Biochemist: The target is the ribosomal processing cysteine protease Prp from Saccharibacillus: MYEPDEQELEFQKSILDEVDHSLTVTFFYNEKRALYGFVASGTSQFDAYGEDILSAGVSALILNTINSLFALTEDIVEEETRRNHSSCMLPNLKAKNRASREAITLLKSLEIGIEGIQHMYGEEHLTIERTYAGPPAKVFKLFK

The starting minibinder is: GRTLAERLAEPQTPEELRAAAGSDVEALVQYQIDVIDSLLENSDESDDPLTPREIAVAELMRAGYQFSLDYIRSLN

Computed backbone of the complex, before any changes:
């Protein structure tokens, strides 16, 4: 069973308090800046008719990514899916920076797809956030 | 009835995904696009046609997969 650290727990609690407002996808990166997981929550207000095609489409992409991780990889995946909430974490990628090439590609593909959708439909309806572990690695590389 | 996600998921069991794509992420993403394209193409002749809302959601999903596919292809 995946056990989230304090930073992940505090973040998950904060977005659950806000789930009734904005569709948000948060990407999580380990100390090596590898994308190891995500949390999606909330709904968009994109469709003035009360239909929420943006939330529906983003949710479907996320579900298919999780299913693909299970179908194409043997990586350990900890996921939870509820109404207006989905999380997916790869604990070995988080803790050991180790994952199959397929899992790394699937996670990055989702990030690129979500970014593209945000660009097409507007940042006011789909928020993307990024949470990094530890200090920014790029600062230390500047002195190489 | 069924949601668009459920209708799209029906042909995408783990067995079908492995048969279509194996361990090839590019093939898997292409397969997802092909499933959506088939559903959109066949909707007018179906016993259960997509509603305008369902079409909009399918097109949004396809755009996301196309961005992903373009990325994956750029790695080659």
């Amino acid at each position: 069973m995946y056990e989230p650290d304090e930073q992940e727990l505090e973040f998950q609690k904060s977005i659950l308090d806000e789930v009734d407002h904005s569709l948000t996808v948060t990407f999580f990166y380990n100390e090596k800046r590898a994308l190891y997981g995500f949390v999606a929550s909330g709904t968009s207000q994109f469709d003035a008719y009360g239909e929420d095609i943006l939330s529906a489409g983003v949710s479907a992409l996320i579900l298919n990514t999780i299913n693909s991780l299970f179908a194409l990889t043997e990586d350990i995946v900890e996921e939870e899916t509820r109404r207006n909430h989905s999380s997916c974490m790869l604990p070995n990628l988080k803790a050991k920076n180790r994952a199959s090439r397929e899992a790394i590609t699937l996670l990055k593909s989702l990030e690129i797809g979500i970014e593209g959708i945000q660009h097409m439909y507007g940042e006011e309806h789909l928020t993307i956030e990024r949470t990094y572990a530890g200090p920014p690695a790029k600062v230390f590389k500047l002195f190489k | 009835g069924r949601t668009l996600a459920e209708r799209l998921a029906e042909p995408q069991t783990p067995e079908e995904l492995r048969a279509a794509a194996g361990s090839d992420v590019e093939a898997l993403v292409q397969y997802q696009i092909d499933v959506i394209d088939s559903l959109l193409e066949n909707s007018d002749e179906s016993d259960d046609p997509l509603t305008p809302r369902e079409i909009a959601v399918a097109e949004l999903m396809r755009a996301g997969y196309q961005f992903s596919l373009d990325y994956i292809r750029s790695l080659n």

Structural biologist: All structures and effects on binding here are computed predictions, not measurements.

Biochemist: Binder Leu28, in helix 3, contacts target Ser68 and Leu72, while Leu60, in helix 4, contacts target Leu54, Gly57, Ile117 and Tyr121. With p.Leu28Pro/p.Leu60Ile, would predicted binding stay the same?

Structural biologist: No, it would rise sharply, making this the current lead. Pro28 keeps its partners, and Ile60 trades target Gly57 for Ile53. Branched isoleucine may suit that hydrophobic patch, but either substitution could be responsible.

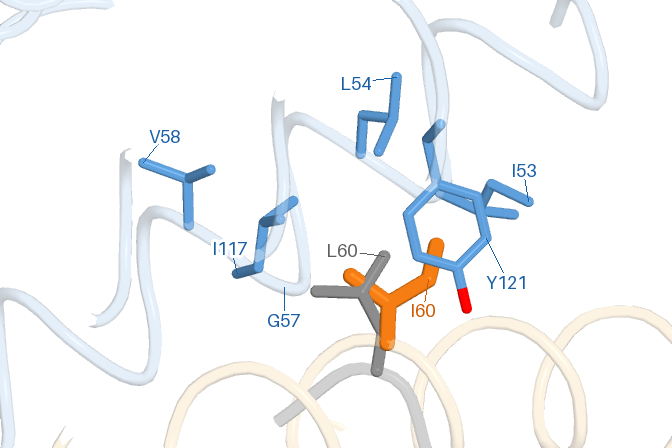
The p.Leu60Ile site with target Ile53, Leu54, Ile117 and Tyr121, showing the old side chain in gray, the new in orange and the target in blue. These views use one predicted model apiece and draw its polar contacts as dashes; the text counts only contacts that most of the models share.

Biochemist: Leu17, in helix 2, touches target Ala71. In helix 4, Arg53 forms salt bridges with target Asp47 and Asp52, and Tyr71 lies against target Lys108, Ser109 and Ile112. Does p.Leu17Phe/p.Arg53Ile/p.Tyr71Arg weaken predicted binding?

Structural biologist: Yes, greatly, and no reliable pose emerges. Isoleucine cannot form salt bridges, and arginine would bring positive charge near target Lys108; either might contribute.

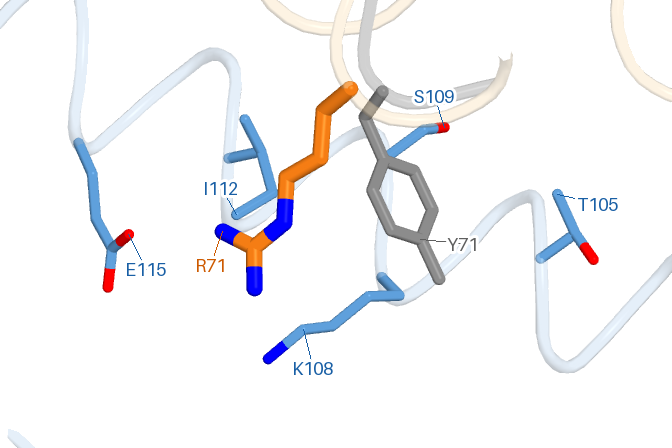
The p.Tyr71Arg variant overlaid on the earlier pose, with target Lys108, Ser109 and Ile112.

Biochemist: Loop residue Ser23 touches target Glu102. Does p.Ser23Thr/p.Tyr71Asn, again replacing that tyrosine, raise, lower or preserve predicted binding?

Structural biologist: It lowers it substantially, leaving the placement uncertain. Asparagine, like arginine, lacks a ring to cover target Ile112, a plausible but unisolated cause.

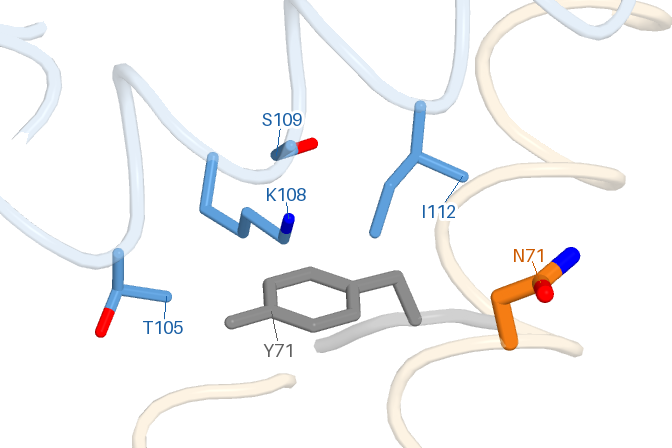
The p.Tyr71Asn site with target Lys108, Ser109 and Ile112.

Biochemist: Loop residues Gln12 and Asn76 have no stable partners, and Pro28 touches target Ser68 and Leu72. Would p.Gln12Phe/p.Pro28Val/p.Asn76Arg leave predicted binding unchanged?

Structural biologist: No, it would increase greatly, and this becomes the current lead. Phe12 rests on target Asn64 and forms backbone hydrogen bonds with Asn64 and Asn67. Val28 touches only target Leu72, and Arg76 has no lasting contact. An anchored loop may help, as may valine restoring the backbone NH that proline lacks.

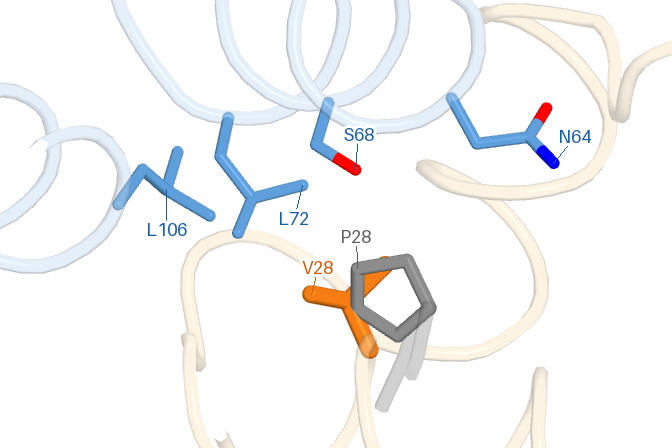
The p.Pro28Val site with target Ser68 and Leu72.

Biochemist: Leu17 now contacts target Asn67 and Ser68, and Phe67, in helix 4, covers target Ile112, Gly116 and Met120. Is p.Leu17Phe/p.Phe67Tyr expected to make the binder less effective?

Structural biologist: Yes, much less. The binder shifts, taking Phe17 to target Leu72, Glu102 and Leu106, and Tyr67 to target His119, Met120 and Phe143. The Phe12 hydrogen bonds disappear. Extra bulk at either position may spoil the fit.

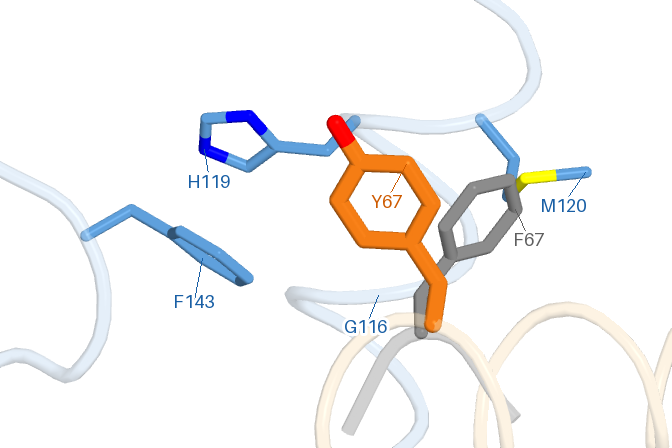
The p.Phe67Tyr site with target His119, Met120 and Phe143, the old binder overlaid on the new pose.

Biochemist: Pro14, in helix 2, touches target Asn67, Phe70 and Ala71. Val25, in helix 3, sits among target Leu72, Glu102, Thr105 and Leu106. Changing both along with Leu17, does p.Pro14Gly/p.Leu17Ala/p.Val25Thr strengthen, weaken or preserve modelled binding?

Structural biologist: It weakens it severely, with no dependable pose. All three remove nonpolar surface, which probably costs packing.

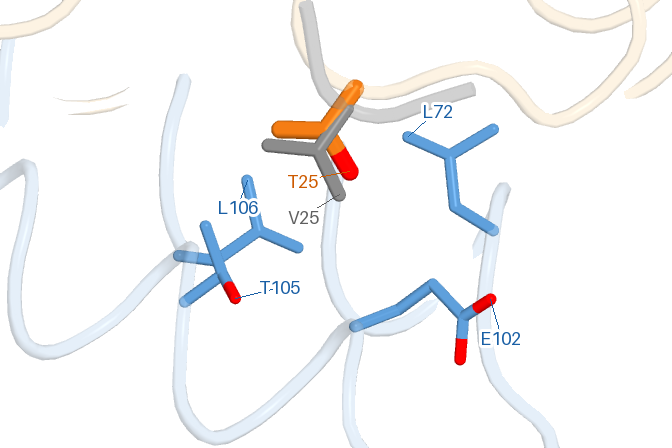
The p.Val25Thr site with target Leu72, Glu102, Thr105 and Leu106.

Biochemist: Phe12 holds target Asn64 and Asn67, Ile60 fills the hydrophobic patch, and binder Ser68, in helix 4, hydrogen-bonds to the backbone of target Ser109. Would predicted binding hold steady with p.Phe12Leu/p.Ile60Ala/p.Ser68Thr?

Structural biologist: No, it would fall steeply, and the binder has no convincing placement. Alanine may leave the patch underfilled, and threonine's methyl may crowd the hydrogen bond.

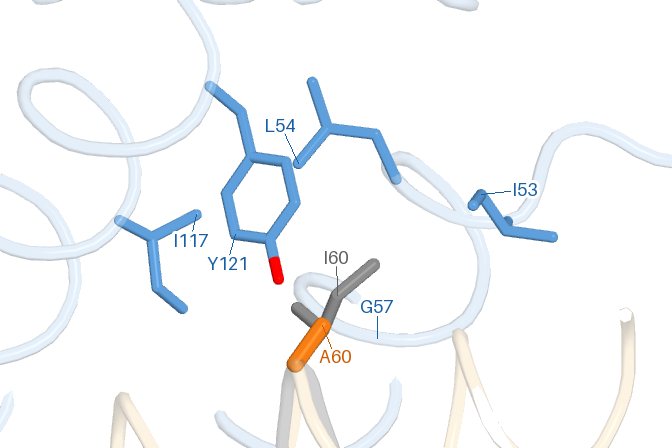
The p.Ile60Ala variant overlaid on the earlier pose, with target Ile53, Leu54, Ile117 and Tyr121.

Biochemist: Loop residue Thr13 grazes target Asn67, and Val28 touches target Leu72. Does p.Thr13Tyr/p.Val28Met impair predicted binding?

Structural biologist: Yes, considerably. Tyr13 finds no stable partner, while Met28 reaches target Ser68 as well as Leu72. Hydrogen bonds from Phe12 to target Asn64 and from Gln32 to target Ser68 vanish, perhaps because methionine intrudes.

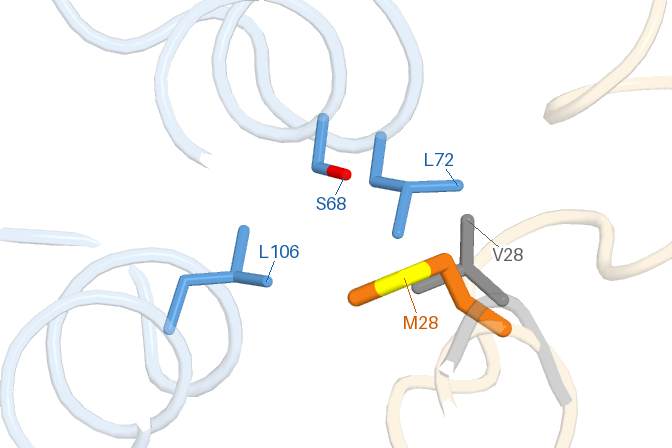
The p.Val28Met site with target Ser68, Leu72 and Leu106.

Biochemist: In helix 2, Leu17 meets target Asn67 and Ser68, and Arg18 hydrogen-bonds to the backbone of target Phe70 and Ala71. Which way, if any, does p.Leu17Pro/p.Arg18Met move predicted binding?

Structural biologist: Far down. Both positions disengage, and Phe12 loses its hold. Proline probably distorts the helix, and methionine cannot donate arginine's side-chain hydrogen bonds.

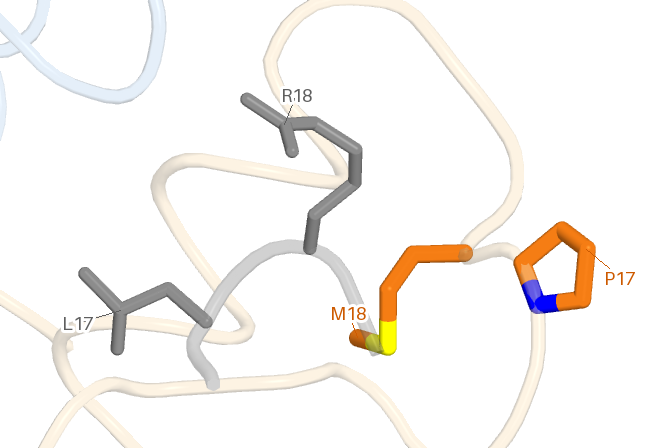
The p.Leu17Pro/p.Arg18Met sites, the old binder overlaid on the new pose, with no target residue near enough to draw.

Biochemist: Loop residue Pro11 brushes target Leu63, Asn64 and Asn67. Arg53 now touches target Glu51 and Ile53, and Tyr65, in helix 4, touches target Leu61 and hydrogen-bonds to Asn64. If p.Pro11Ala/p.Arg53Gln/p.Tyr65Leu were the only difference, would predicted binding stay the same?

Structural biologist: Yes, roughly, so the current lead stands. Ala11 disengages, Gln53 hydrogen-bonds to the backbone of target Tyr49, and Leu65 keeps target Leu61. Target Asn64 loses its bonds to Phe12 and Tyr65 but gains one from Gln32, which may compensate.

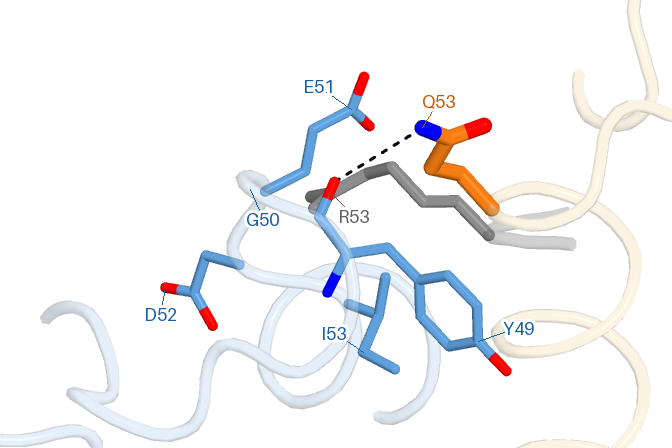
The p.Arg53Gln site with target Tyr49, Glu51 and Ile53.

Biochemist: In helix 4, Ile60 occupies its patch, Tyr71 covers target Lys108, Ser109 and Ile112, and Ile72 touches target Ser109. Does p.Ile60Leu/p.Tyr71Glu/p.Ile72Ala reduce expected binding?

Structural biologist: Yes, sharply, and the pose moves. Leu60 keeps most of the patch, but Glu71 and Ala72 lose contact. Even a charge complementary to target Lys108 seems a poor replacement for the ring.

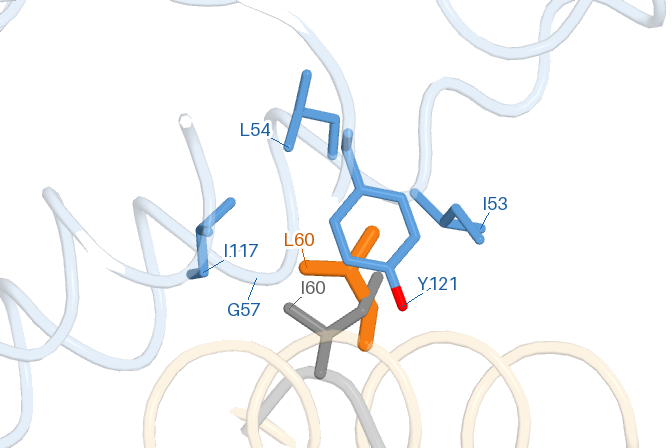
The p.Ile60Leu site with target Ile53, Leu54, Ile117 and Tyr121.

Biochemist: Thr13 skims target Asn67, Arg18 bonds to target Phe70 and Ala71, and Val28 meets target Leu72. Does p.Thr13Lys/p.Arg18Leu/p.Val28Leu raise, lower or preserve predicted binding?

Structural biologist: It lowers it greatly. The binder slides, Lys13 has no stable partner, Leu18 meets target Leu72 and Glu102, and Leu28 meets target Thr105, Leu106 and Ser109. Arginine's hydrogen bonds may help fix the binder's position.

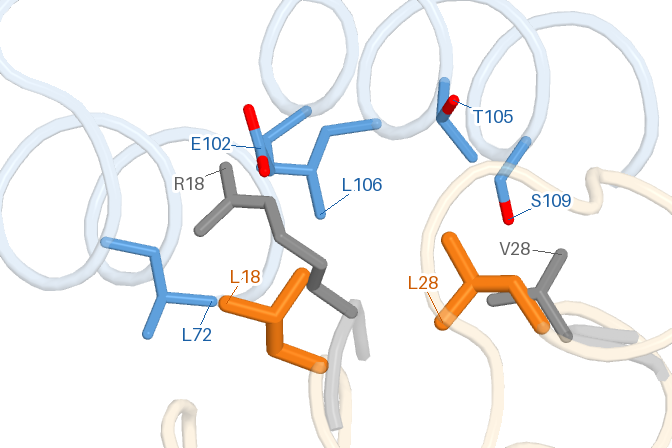
The p.Arg18Leu/p.Val28Leu sites with target Leu72, Glu102, Thr105, Leu106 and Ser109, the old binder overlaid on the new pose.

Biochemist: Loop residue Gly22 lightly touches target Ala71 and Leu72, Ile60 sits in its patch, and Tyr65 engages target Leu61 and Asn64. Would p.Gly22Pro/p.Ile60Leu/p.Tyr65Met leave modelled binding as it is?

Structural biologist: No, it would drop markedly. Pro22 loses contact, while Leu60 and Met65 keep their neighbors, minus tyrosine's hydrogen bond. Losing that bond was tolerated with Leu65, so proline straining the loop is a likelier cause, though unproven.

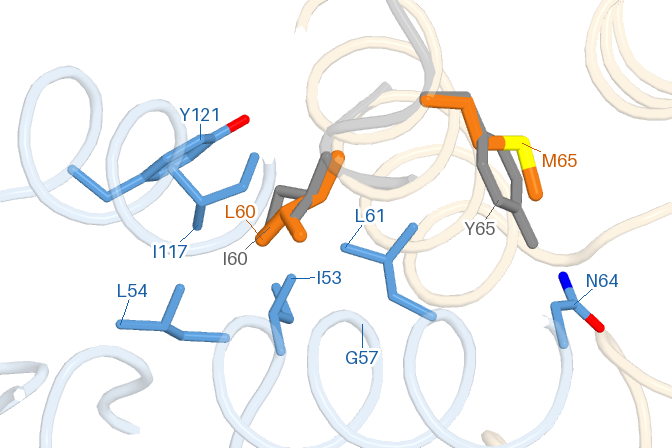
The p.Ile60Leu/p.Tyr65Met sites with target Ile53, Leu54, Leu61, Asn64, Ile117 and Tyr121.

Biochemist: Ser23 grazes target Leu72 and Glu102, Gln32 in helix 3 hydrogen-bonds to target Ser68, and Leu75 in helix 4 brushes target Thr105. Does p.Ser23Ala/p.Gln32Leu/p.Leu75Pro make predicted binding weaker?

Structural biologist: Yes, much weaker. Ala23 keeps its faint contacts, Pro75 disengages, and Leu32 rests on target Asn64, which Phe12 no longer packs against. The lost hydrogen bond or a frayed helix end could explain it.

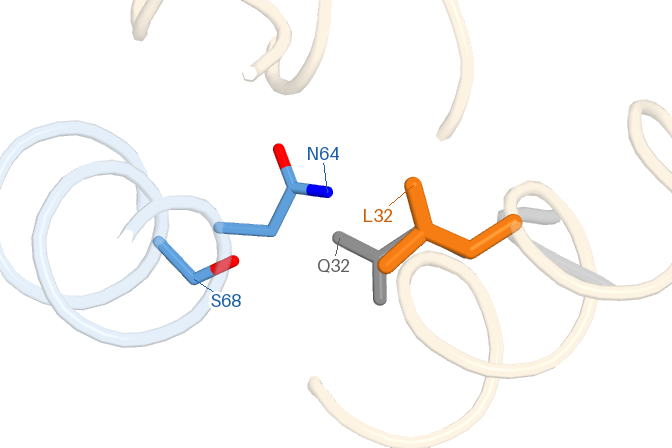
The p.Gln32Leu site with target Asn64 and Ser68.

Biochemist: Leu17 lies against target Asn67 and Ser68, and Leu75 near target Thr105. Is p.Leu17Phe/p.Leu75Val predicted to raise, lower or preserve binding?

Structural biologist: To lower it greatly, with no trustworthy pose. Every design containing Phe17 fares badly, suggesting the ring is too bulky, although it never appears alone.

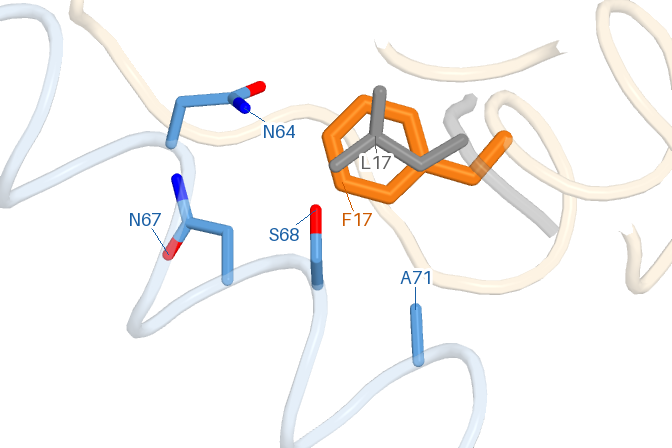
The p.Leu17Phe site with target Asn64, Asn67, Ser68 and Ala71.

Biochemist: Ile60 fills the patch around target Ile117, and binder Ser68 bonds to target Ser109. With only p.Ile60Ala/p.Ser68Thr, would predicted binding be unchanged?

Structural biologist: No, it would plunge, again without a credible pose. The earlier loss therefore does not require p.Phe12Leu, though the shares of lost packing and possible crowding remain unresolved.

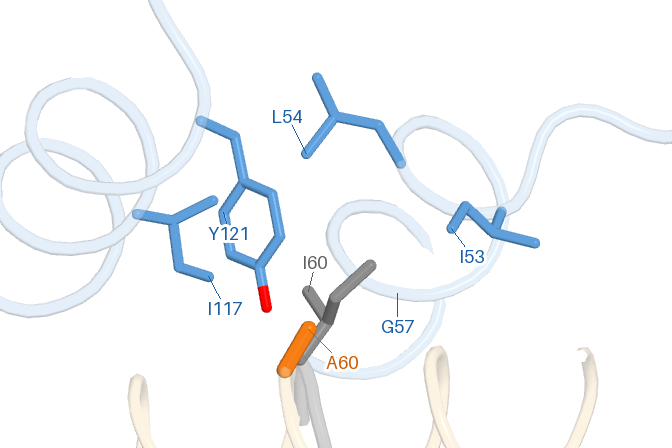
The p.Ile60Ala variant overlaid on the earlier pose, with target Ile53, Leu54, Gly57, Ile117 and Tyr121.

Biochemist: Which design is best overall?

Structural biologist: The current lead, carrying p.Gln12Phe/p.Leu28Val/p.Leu60Ile/p.Asn76Arg relative to the start, has a confident modelled interface and far better predicted binding. Its sequence is: GRTLAERLAEPFTPEELRAAAGSDVEAVVQYQIDVIDSLLENSDESDDPLTPREIAVAEIMRAGYQFSLDYIRSLR

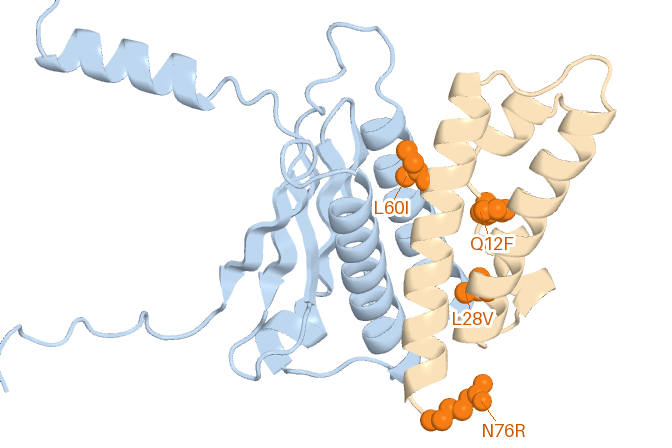
The final complex, with the target pale blue, the binder pale orange and side chains differing from the start as orange spheres.

Biochemist: What does this target want from a binder?

Structural biologist: With the caveat that substitutions come in groups, the predictions favor a largely nonpolar face on helix 4: Ile60 against target Ile53, Leu54, Ile117 and Tyr121, Phe67 over target Gly116 and Met120, and Tyr71 along target Lys108 and Ile112. Small, polar Ser68 bonds to target Ser109.

Elsewhere they favor compact valines at binder positions 25 and 28 against target Leu72, Phe12, Pro14 and Leu17 around target Asn64 and Asn67, and hydrogen-bonding side chains at 18 and 32. Binder positions 11, 53 and 65 tolerate some change. The predictions argue against alanine at 60 paired with threonine at 68, losing the ring at 71, added bulk at 17 or 28, and proline at 17, 22 or 75.